Researcher: The target is a type-4 uracil-DNA glycosylase from Burkholderiales.

Target sequence: MTHPLLDPNRRAALQALGLPAAFVRRSLLSEAEVAALLPRLPGERPGGSQQLQARPVTPAAQRTEQATPHPSAQEKTGGRAHGAEHAERAAPPSGASAPTVAMRPPEAPVRAPLASPARLQQIATLDQAALAAFTRDCRACKLGGLRHQTVFGVGHARAQVMVVGEAPGAEEDRQGEPFVGAAGKLLDNMLRAVGLARSGDDPARTVFIANIIKCRPPGNRNPEADEIAQCEPILERQITLVRPRLLLALGRFAAQQLTGSAEPIGRLRQRLFHHQGIPVVVSYHPAYLLRTPLDKAKAWADLCFAQDQLALALQTGGAAA

Starting minibinder: MTAEEMLEEKLKEIPEEDREQYRELLAEMKAAGPDGQFRKKNEEAKKNLPHPEIVIFVIAIIL

Modelled complex:
Amino acid sequence: MTHPLLDPNRRAALQALGLPAAFVRRSLLSEAEVAALLPRLPGERPGGSQQLQARPVTPAAQRTEQATPHPSAQEKTGGRAHGAEHAERAAPPSGASAPTVAMRPPEAPVRAPLASPARLQQIATLDQAALAAFTRDCRACKLGGLRHQTVFGVGHARAQVMVVGEAPGAEEDRQGEPFVGAAGKLLDNMLRAVGLARSGDDPARTVFIANIIKCRPPGNRNPEADEIAQCEPILERQITLVRPRLLLALGRFAAQQLTGSAEPIGRLRQRLFHHQGIPVVVSYHPAYLLRTPLDKAKAWADLCFAQDQLALALQTGGAAA
Amino acid sequence: MTAEEMLEEKLKEIPEEDREQYRELLAEMKAAGPDGQFRKKNEEAKKNLPHPEIVIFVIAIIL
């Protein structure tokens, strides 16, 4: 305990913010901020039967501004990041051996059939309820014969934040709702940590959650290019109908569809992209985070970045008229 | 492994006199869980506690 005196007004201000008592000794709240958080004059609350505090009022505006003449004229010890290390990447050994078992070359690629003009036109006319019904009965790719049911999405029809994952897993396939397994529980914690939720009536707090494909691949394999191509118009229509102010792309396939980049998530994080004019923030898929828990700290930074970008989008969108 | 056990292992990296405040931080944030104030709480903790890398570790435990 290194703080011999606790300012009762600073403690009350921290408690009004819901901060742990451990912060009281190191709080940087200004006197004006403390005053704004303290209760008003006595008698403003009808149930004020416990006026036990008779402590003196501390003036809230006792701070003087000062330029800090710290003589850290700078800690340049010779001024420099060193010149770049010339770490050449090691050249790989040439002549890598053929595998012991010869892999058949992939068959000539099935031309990943794009969604037909008729399918695109039909989807473009559907409202959200009609799109959900269309998706429930969809068999445009081979997953239509393999899934238990489609997983359309969940959340607010006009959500400001739309969360885009990759594909249904076993639990999602069984329940018909995205992100309801262990990865979904982690996603729920992540959303709650930034004041968001999967359900509720407020479009500013309730997200819309959807995957890039709506049908579970067998064995939870990655989605294939033809499956993505047929399913893509459904997600694009969902984005058009929901009209989010931010897209949160979780995982490599979601990031690739929404940013156009095939780079790893680590190269796409903390950067802003746009899809249909909507800001896109990329982060790790929750299933990856369950396997790699230390990277949850990186995902937390990405959620904070998304929150900042949403605030900017709401600011400029409100002023664009 | 419990959140408390994970924190105790991480706390070995800092002086013993600094450890109790992180135990208090974990207990309070775990009881509250992630909420709409979670970011503000974490920013204040990083400003006010001597080892911000431990605060980041507590964030990862809570999520």

Modeller: All structures and binding effects here are computed, not measured.

Researcher: What is the expected effect of I62E, in the binder's fourth helix?

Modeller: It is expected to diminish binding, so I62 stays. The swap trades a hydrophobic side chain for a charged one, but neither version is reliably placed on the target, so contacts cannot explain the drop.

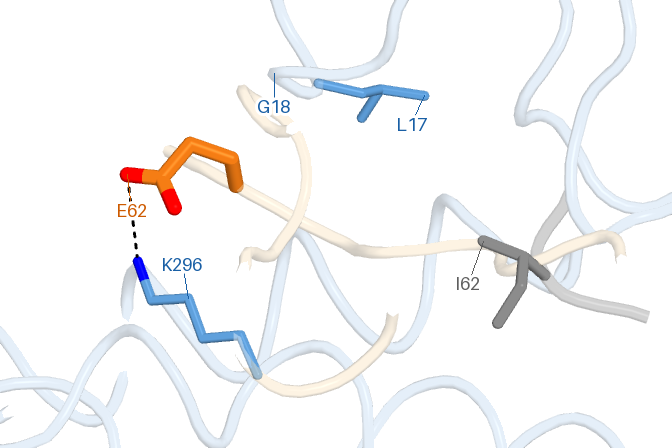
I62E with target L17, G18 and K296, showing the old side chain in gray, the new in orange and target residues in blue. In every panel, a dashed line is a polar contact in that particular model; the text goes by what most predictions agree on, which may be fewer bonds.

Researcher: Q37L, in the third helix: keep or toss?

Modeller: Toss; predicted binding worsens. Leucine removes an amide that can form hydrogen bonds, though with docking uncertain before and after, no lost partner can be named.

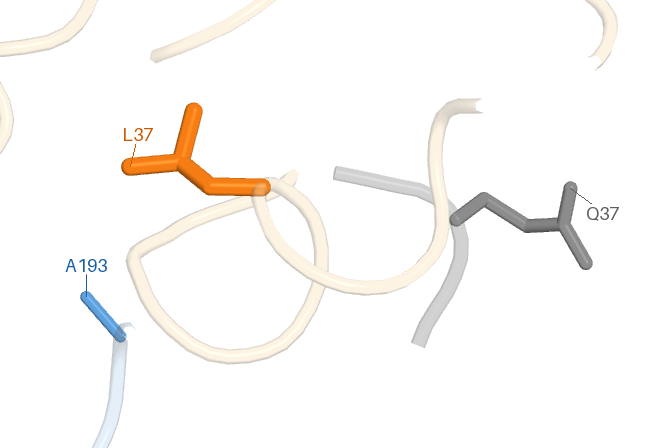
Q37L with target A193.

Researcher: Is R39T, in the same helix, expected to increase affinity?

Modeller: No; a decrease is expected. Threonine lacks arginine's reach and charge and suits helices less well. Any of these might matter, but the binding geometry remains unresolved.

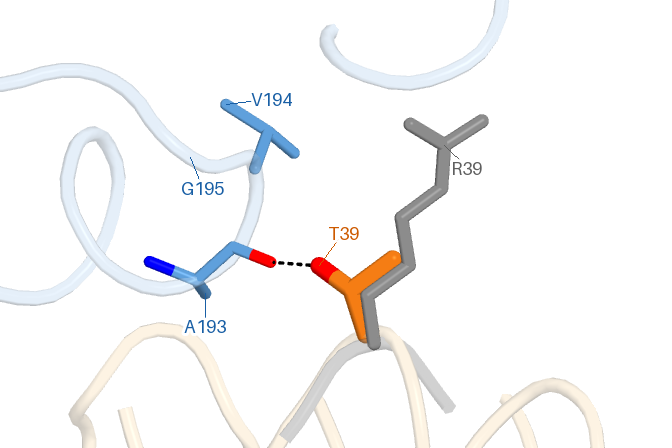
R39T with target A193, V194 and G195.

Researcher: How would you characterise the neighbouring swap, K40F?

Modeller: Unfavourable: modelled binding suffers. An aromatic ring replaces a flexible, charged side chain without settling the binder onto a site, and the cause is unclear.

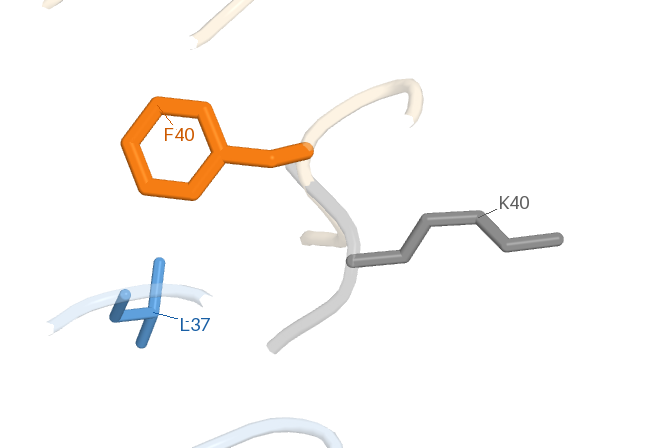
K40F with target L37.

Researcher: What should D35V, in a binder loop, do?

Modeller: It is expected to weaken binding. Branched, nonpolar valine may suit this loop less well than aspartate, but neither version has dependable contacts to judge by.

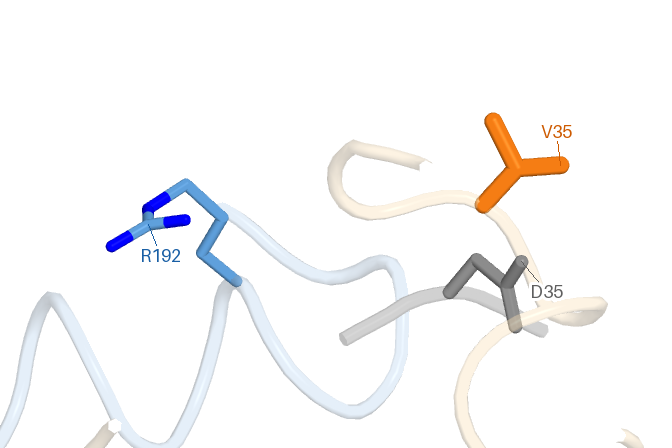
D35V with target R192.

Researcher: Keep or toss I61M, in the fourth helix?

Modeller: Keep; predicted binding improves greatly, and this candidate becomes the parent sequence. The binder now adopts a credible position, with its M61 grazing target P293 and L294. Such light contact hardly explains so large a gain. Perhaps flexible, unbranched methionine lets the helix settle where isoleucine does not.

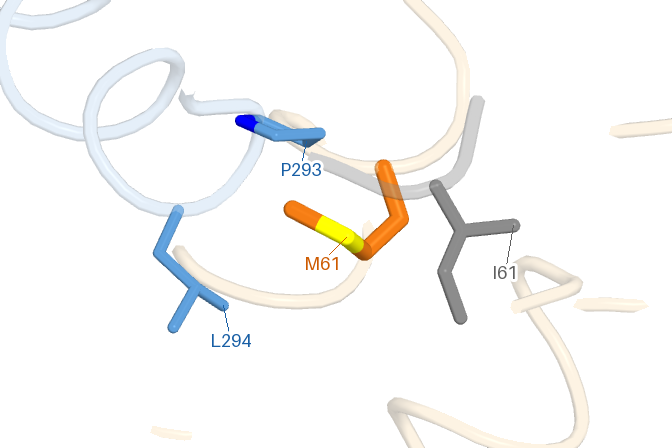
I61M with target P293 and L294.

Researcher: Should L63D, at the binder's C-terminus, raise affinity?

Modeller: No; a large decrease is expected. Binder L63 rests against target M190, and its backbone hydrogen-bonds to target K296. With aspartate, the binder has no clear placement, plausibly because a carboxylate is a poor partner for nonpolar methionine.

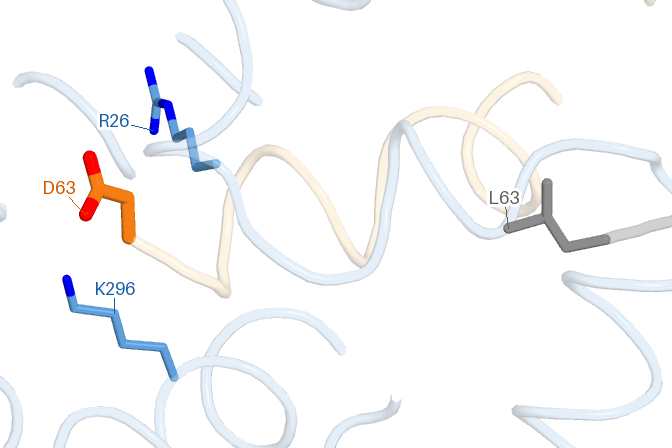
L63D with target R26 and K296.

Researcher: Characterise D35E, back in the loop.

Modeller: Strongly unfavourable for predicted binding. Binder D35 only brushes target R192 and A193, yet adding one methylene, with the same charge, makes docking uncertain. Since valine also fares worse, aspartate may help shape the loop; its slight contacts do not account for the result.

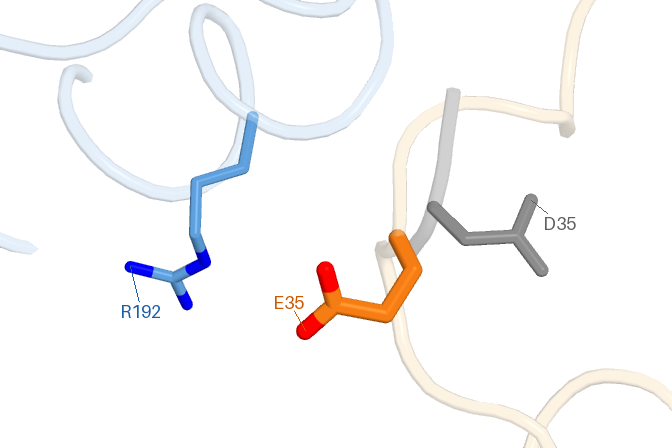
D35E with target R192.

Researcher: What is expected of K47Y, in the third helix?

Modeller: Much weaker predicted binding. Binder K47 lightly touches target L28, whereas the tyrosine candidate finds no convincing fit. A rigid ring may be harder to accommodate there than a flexible lysine.

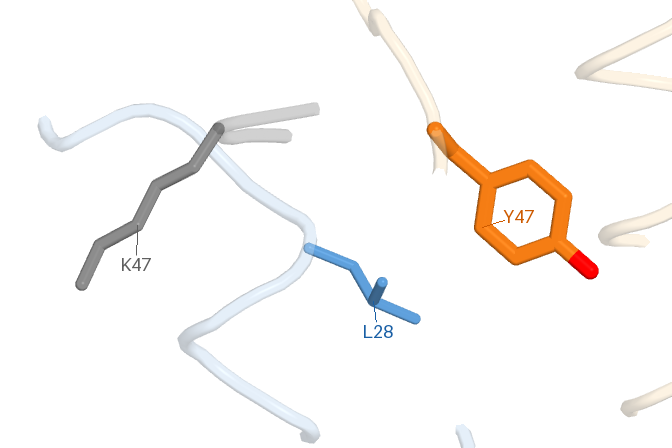
K47Y with target L28.

Researcher: A60K, in the fourth helix: keep or toss?

Modeller: Toss; computed binding worsens sharply. Binder A60 nestles against target K296 and A297, and with lysine the arrangement is no longer defined. A long, positive side chain probably crowds this spot and may repel target K296.

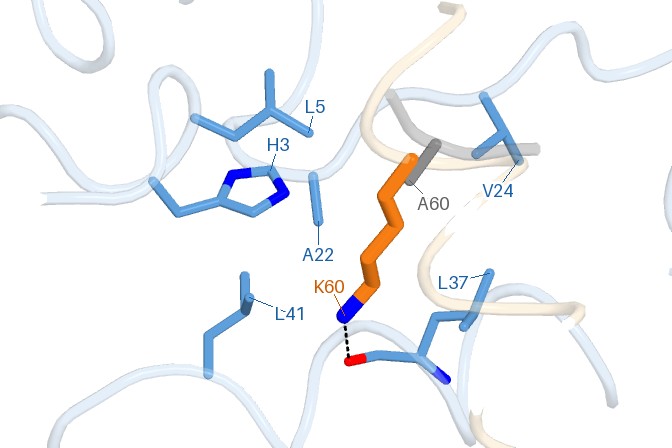
A60K with target H3, L5, A22, V24, L37 and L41.

Researcher: Is I56H, in that helix too, expected to increase affinity?

Modeller: Yes, an increase is expected, and it joins I61M in the parent sequence. Isoleucine only skims target A297 and W300. Histidine packs against both and against target A301, and hydrogen-bonds to the A297 backbone. The binder shifts, bringing its M6 and M61 against target L294 and its A60 against target W300. A polar side chain may suit this position better, though the gain cannot be assigned to one contact.

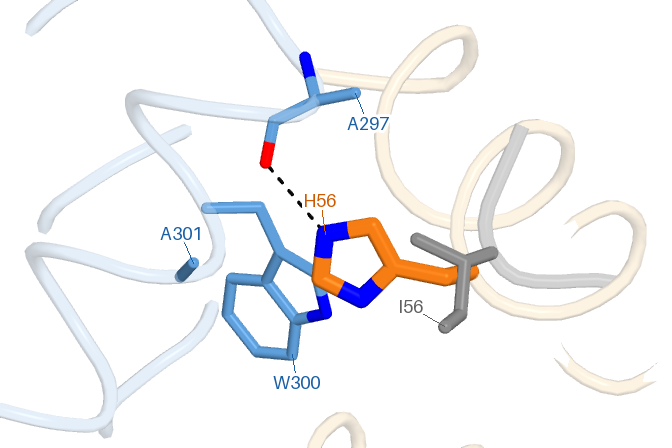
I56H with target A297, W300 and A301.

Researcher: How would you describe F38V, in the third helix?

Modeller: Unfavourable: predicted binding declines. Valine still meets target A193 and W300, as phenylalanine does, but the binder moves and its M61 loses its packing with target L294. The larger ring probably fills this space better.

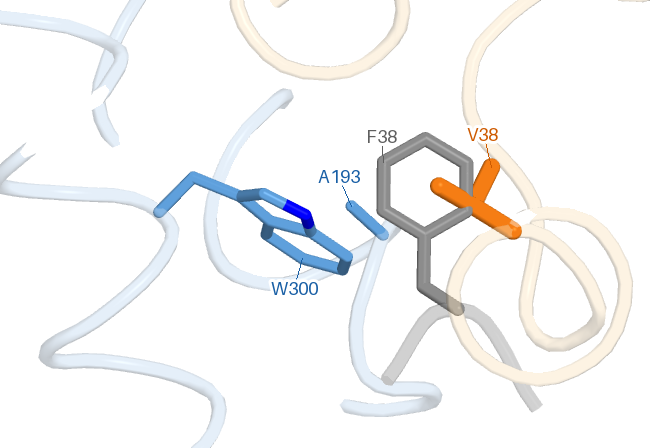
F38V with target A193 and W300.

Researcher: What effect should H56E have?

Modeller: Little or none is expected, and H56 stays. Glutamate gives up histidine's hydrogen bond and packing, merely brushing target W300, while a shift costs binder A60 its packing on that tryptophan. The contacts do not explain the tie. It suggests that polarity, or removing isoleucine's branching, matters more than histidine's particular interactions.

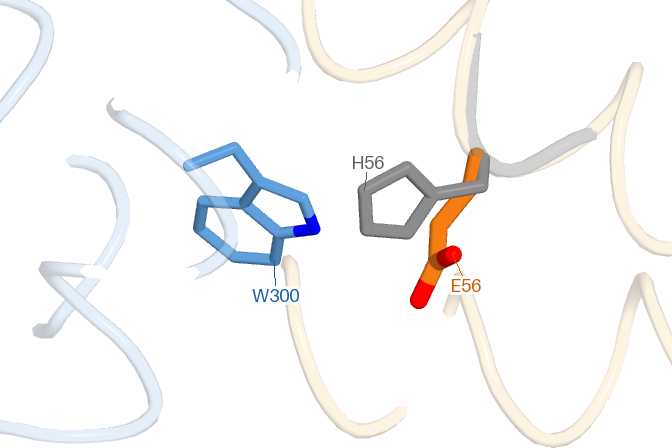
H56E with target W300.

Researcher: Keep or toss N48P, at the end of the third helix?

Modeller: Toss; modelled binding is far worse. Binder N48 lies against target R26, but the proline candidate cannot be placed with confidence. Proline restricts the backbone and lacks an amide hydrogen, so it may distort the helix end.

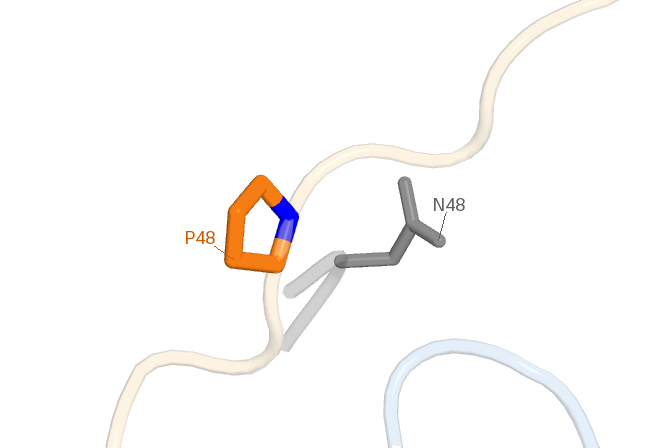
Close-up of N48P in the binder.

Researcher: Would N42F, midway along that helix, raise affinity?

Modeller: No; a decrease is predicted. Phenylalanine packs against target W300, which asparagine only grazes. As the binder repositions, its E44 meets target F23 and its L63 backbone hydrogen-bonds to target N189. However, binder M6 loses its packing with target P293 and L294, and binder G36 loses a backbone-to-backbone hydrogen bond with target R192. Those losses may outweigh the gains.

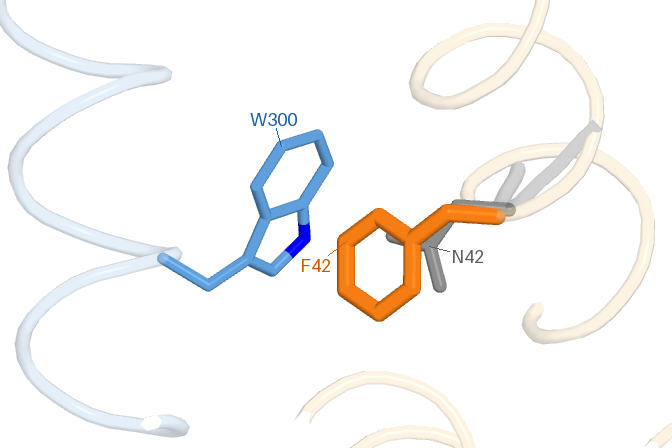
N42F with target W300.

Researcher: Characterise M6D, in the first helix.

Modeller: Unfavourable: computed binding suffers. Methionine covers target P293 and L294, while aspartate makes no lasting contact, probably being too short and polar for that hydrophobic patch. The shifted binder gains a salt bridge from its D18 to target R26. It loses its G36 hydrogen bond to target R192, its A60 packing with target W300 and its M61 packing with target L294.

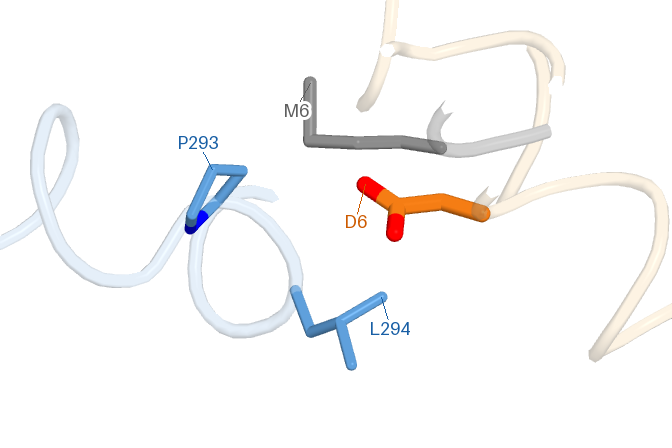
M6D with target P293 and L294.

Researcher: What is the expected effect of I59F, in the fourth helix?

Modeller: It is expected to enhance binding greatly, and the swap is kept. Isoleucine sits against target W300, while phenylalanine only just reaches it. The binder shifts, however, and its N42 now both packs against and hydrogen-bonds to that tryptophan. The benefit may therefore be indirect. It comes despite binder G36 losing its hydrogen bond to target R192 and binder M61 its packing with target L294.

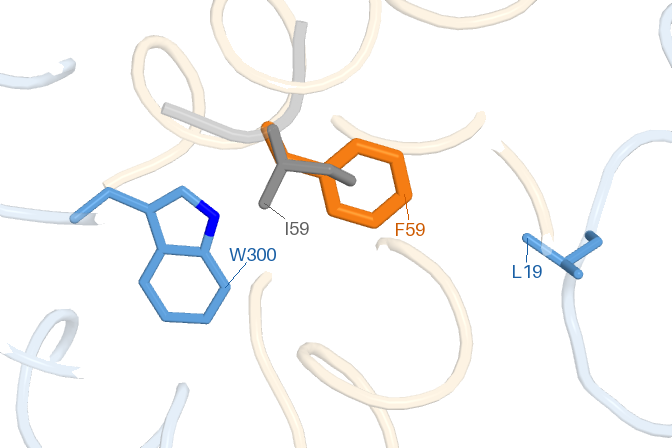
I59F with target L19 and W300.

Researcher: Which candidate is best overall?

Modeller: I56H/I59F/I61M, which has a confidently modelled interface and far better predicted binding than the start.

Its sequence: MTAEEMLEEKLKEIPEEDREQYRELLAEMKAAGPDGQFRKKNEEAKKNLPHPEIVHFVFAMIL

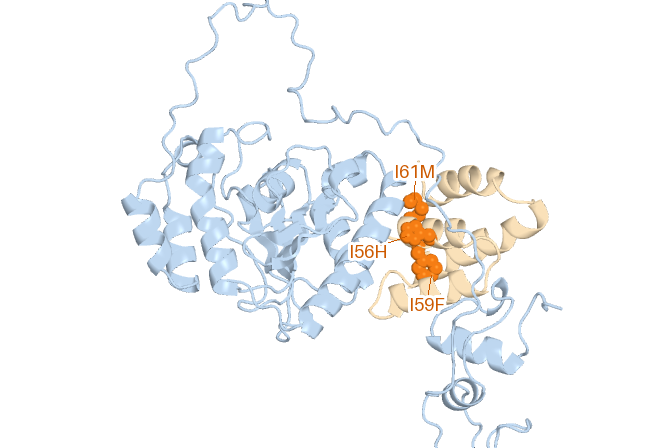
The final complex, with the target pale blue, the binder pale orange and the I56H/I59F/I61M side chains as orange spheres.

Researcher: What does this target want from a binder?

Modeller: The predictions favour surrounding target W300 with an aromatic F38, a polar N42, a small A60 and a hydrophobic L63, which also meets target M190. Binder position 56 takes histidine or glutamate about equally well, and nonpolar M6 suits target P293 and L294. The largest predicted gains come from binder M61 and F59, apparently through how they seat the binder.

Binder R39 packs against target W300 and C304, hydrogen-bonds to target Q307 and the C304 backbone, and forms a salt bridge with target D308, suggesting that a long, positive side chain belongs there. Binder E24, L25, E28, K41, E44 and L49 cover target L19, P20 and F23, although no swap tests them.

The predictions disfavour charge at binder positions 6, 60 and 63, a smaller side chain at 38, aromatic rings at 42 and 47, proline at 48, and valine or glutamate in place of D35. They favour a swap that seats the whole binder well over one that adds local contact at the expense of contacts elsewhere.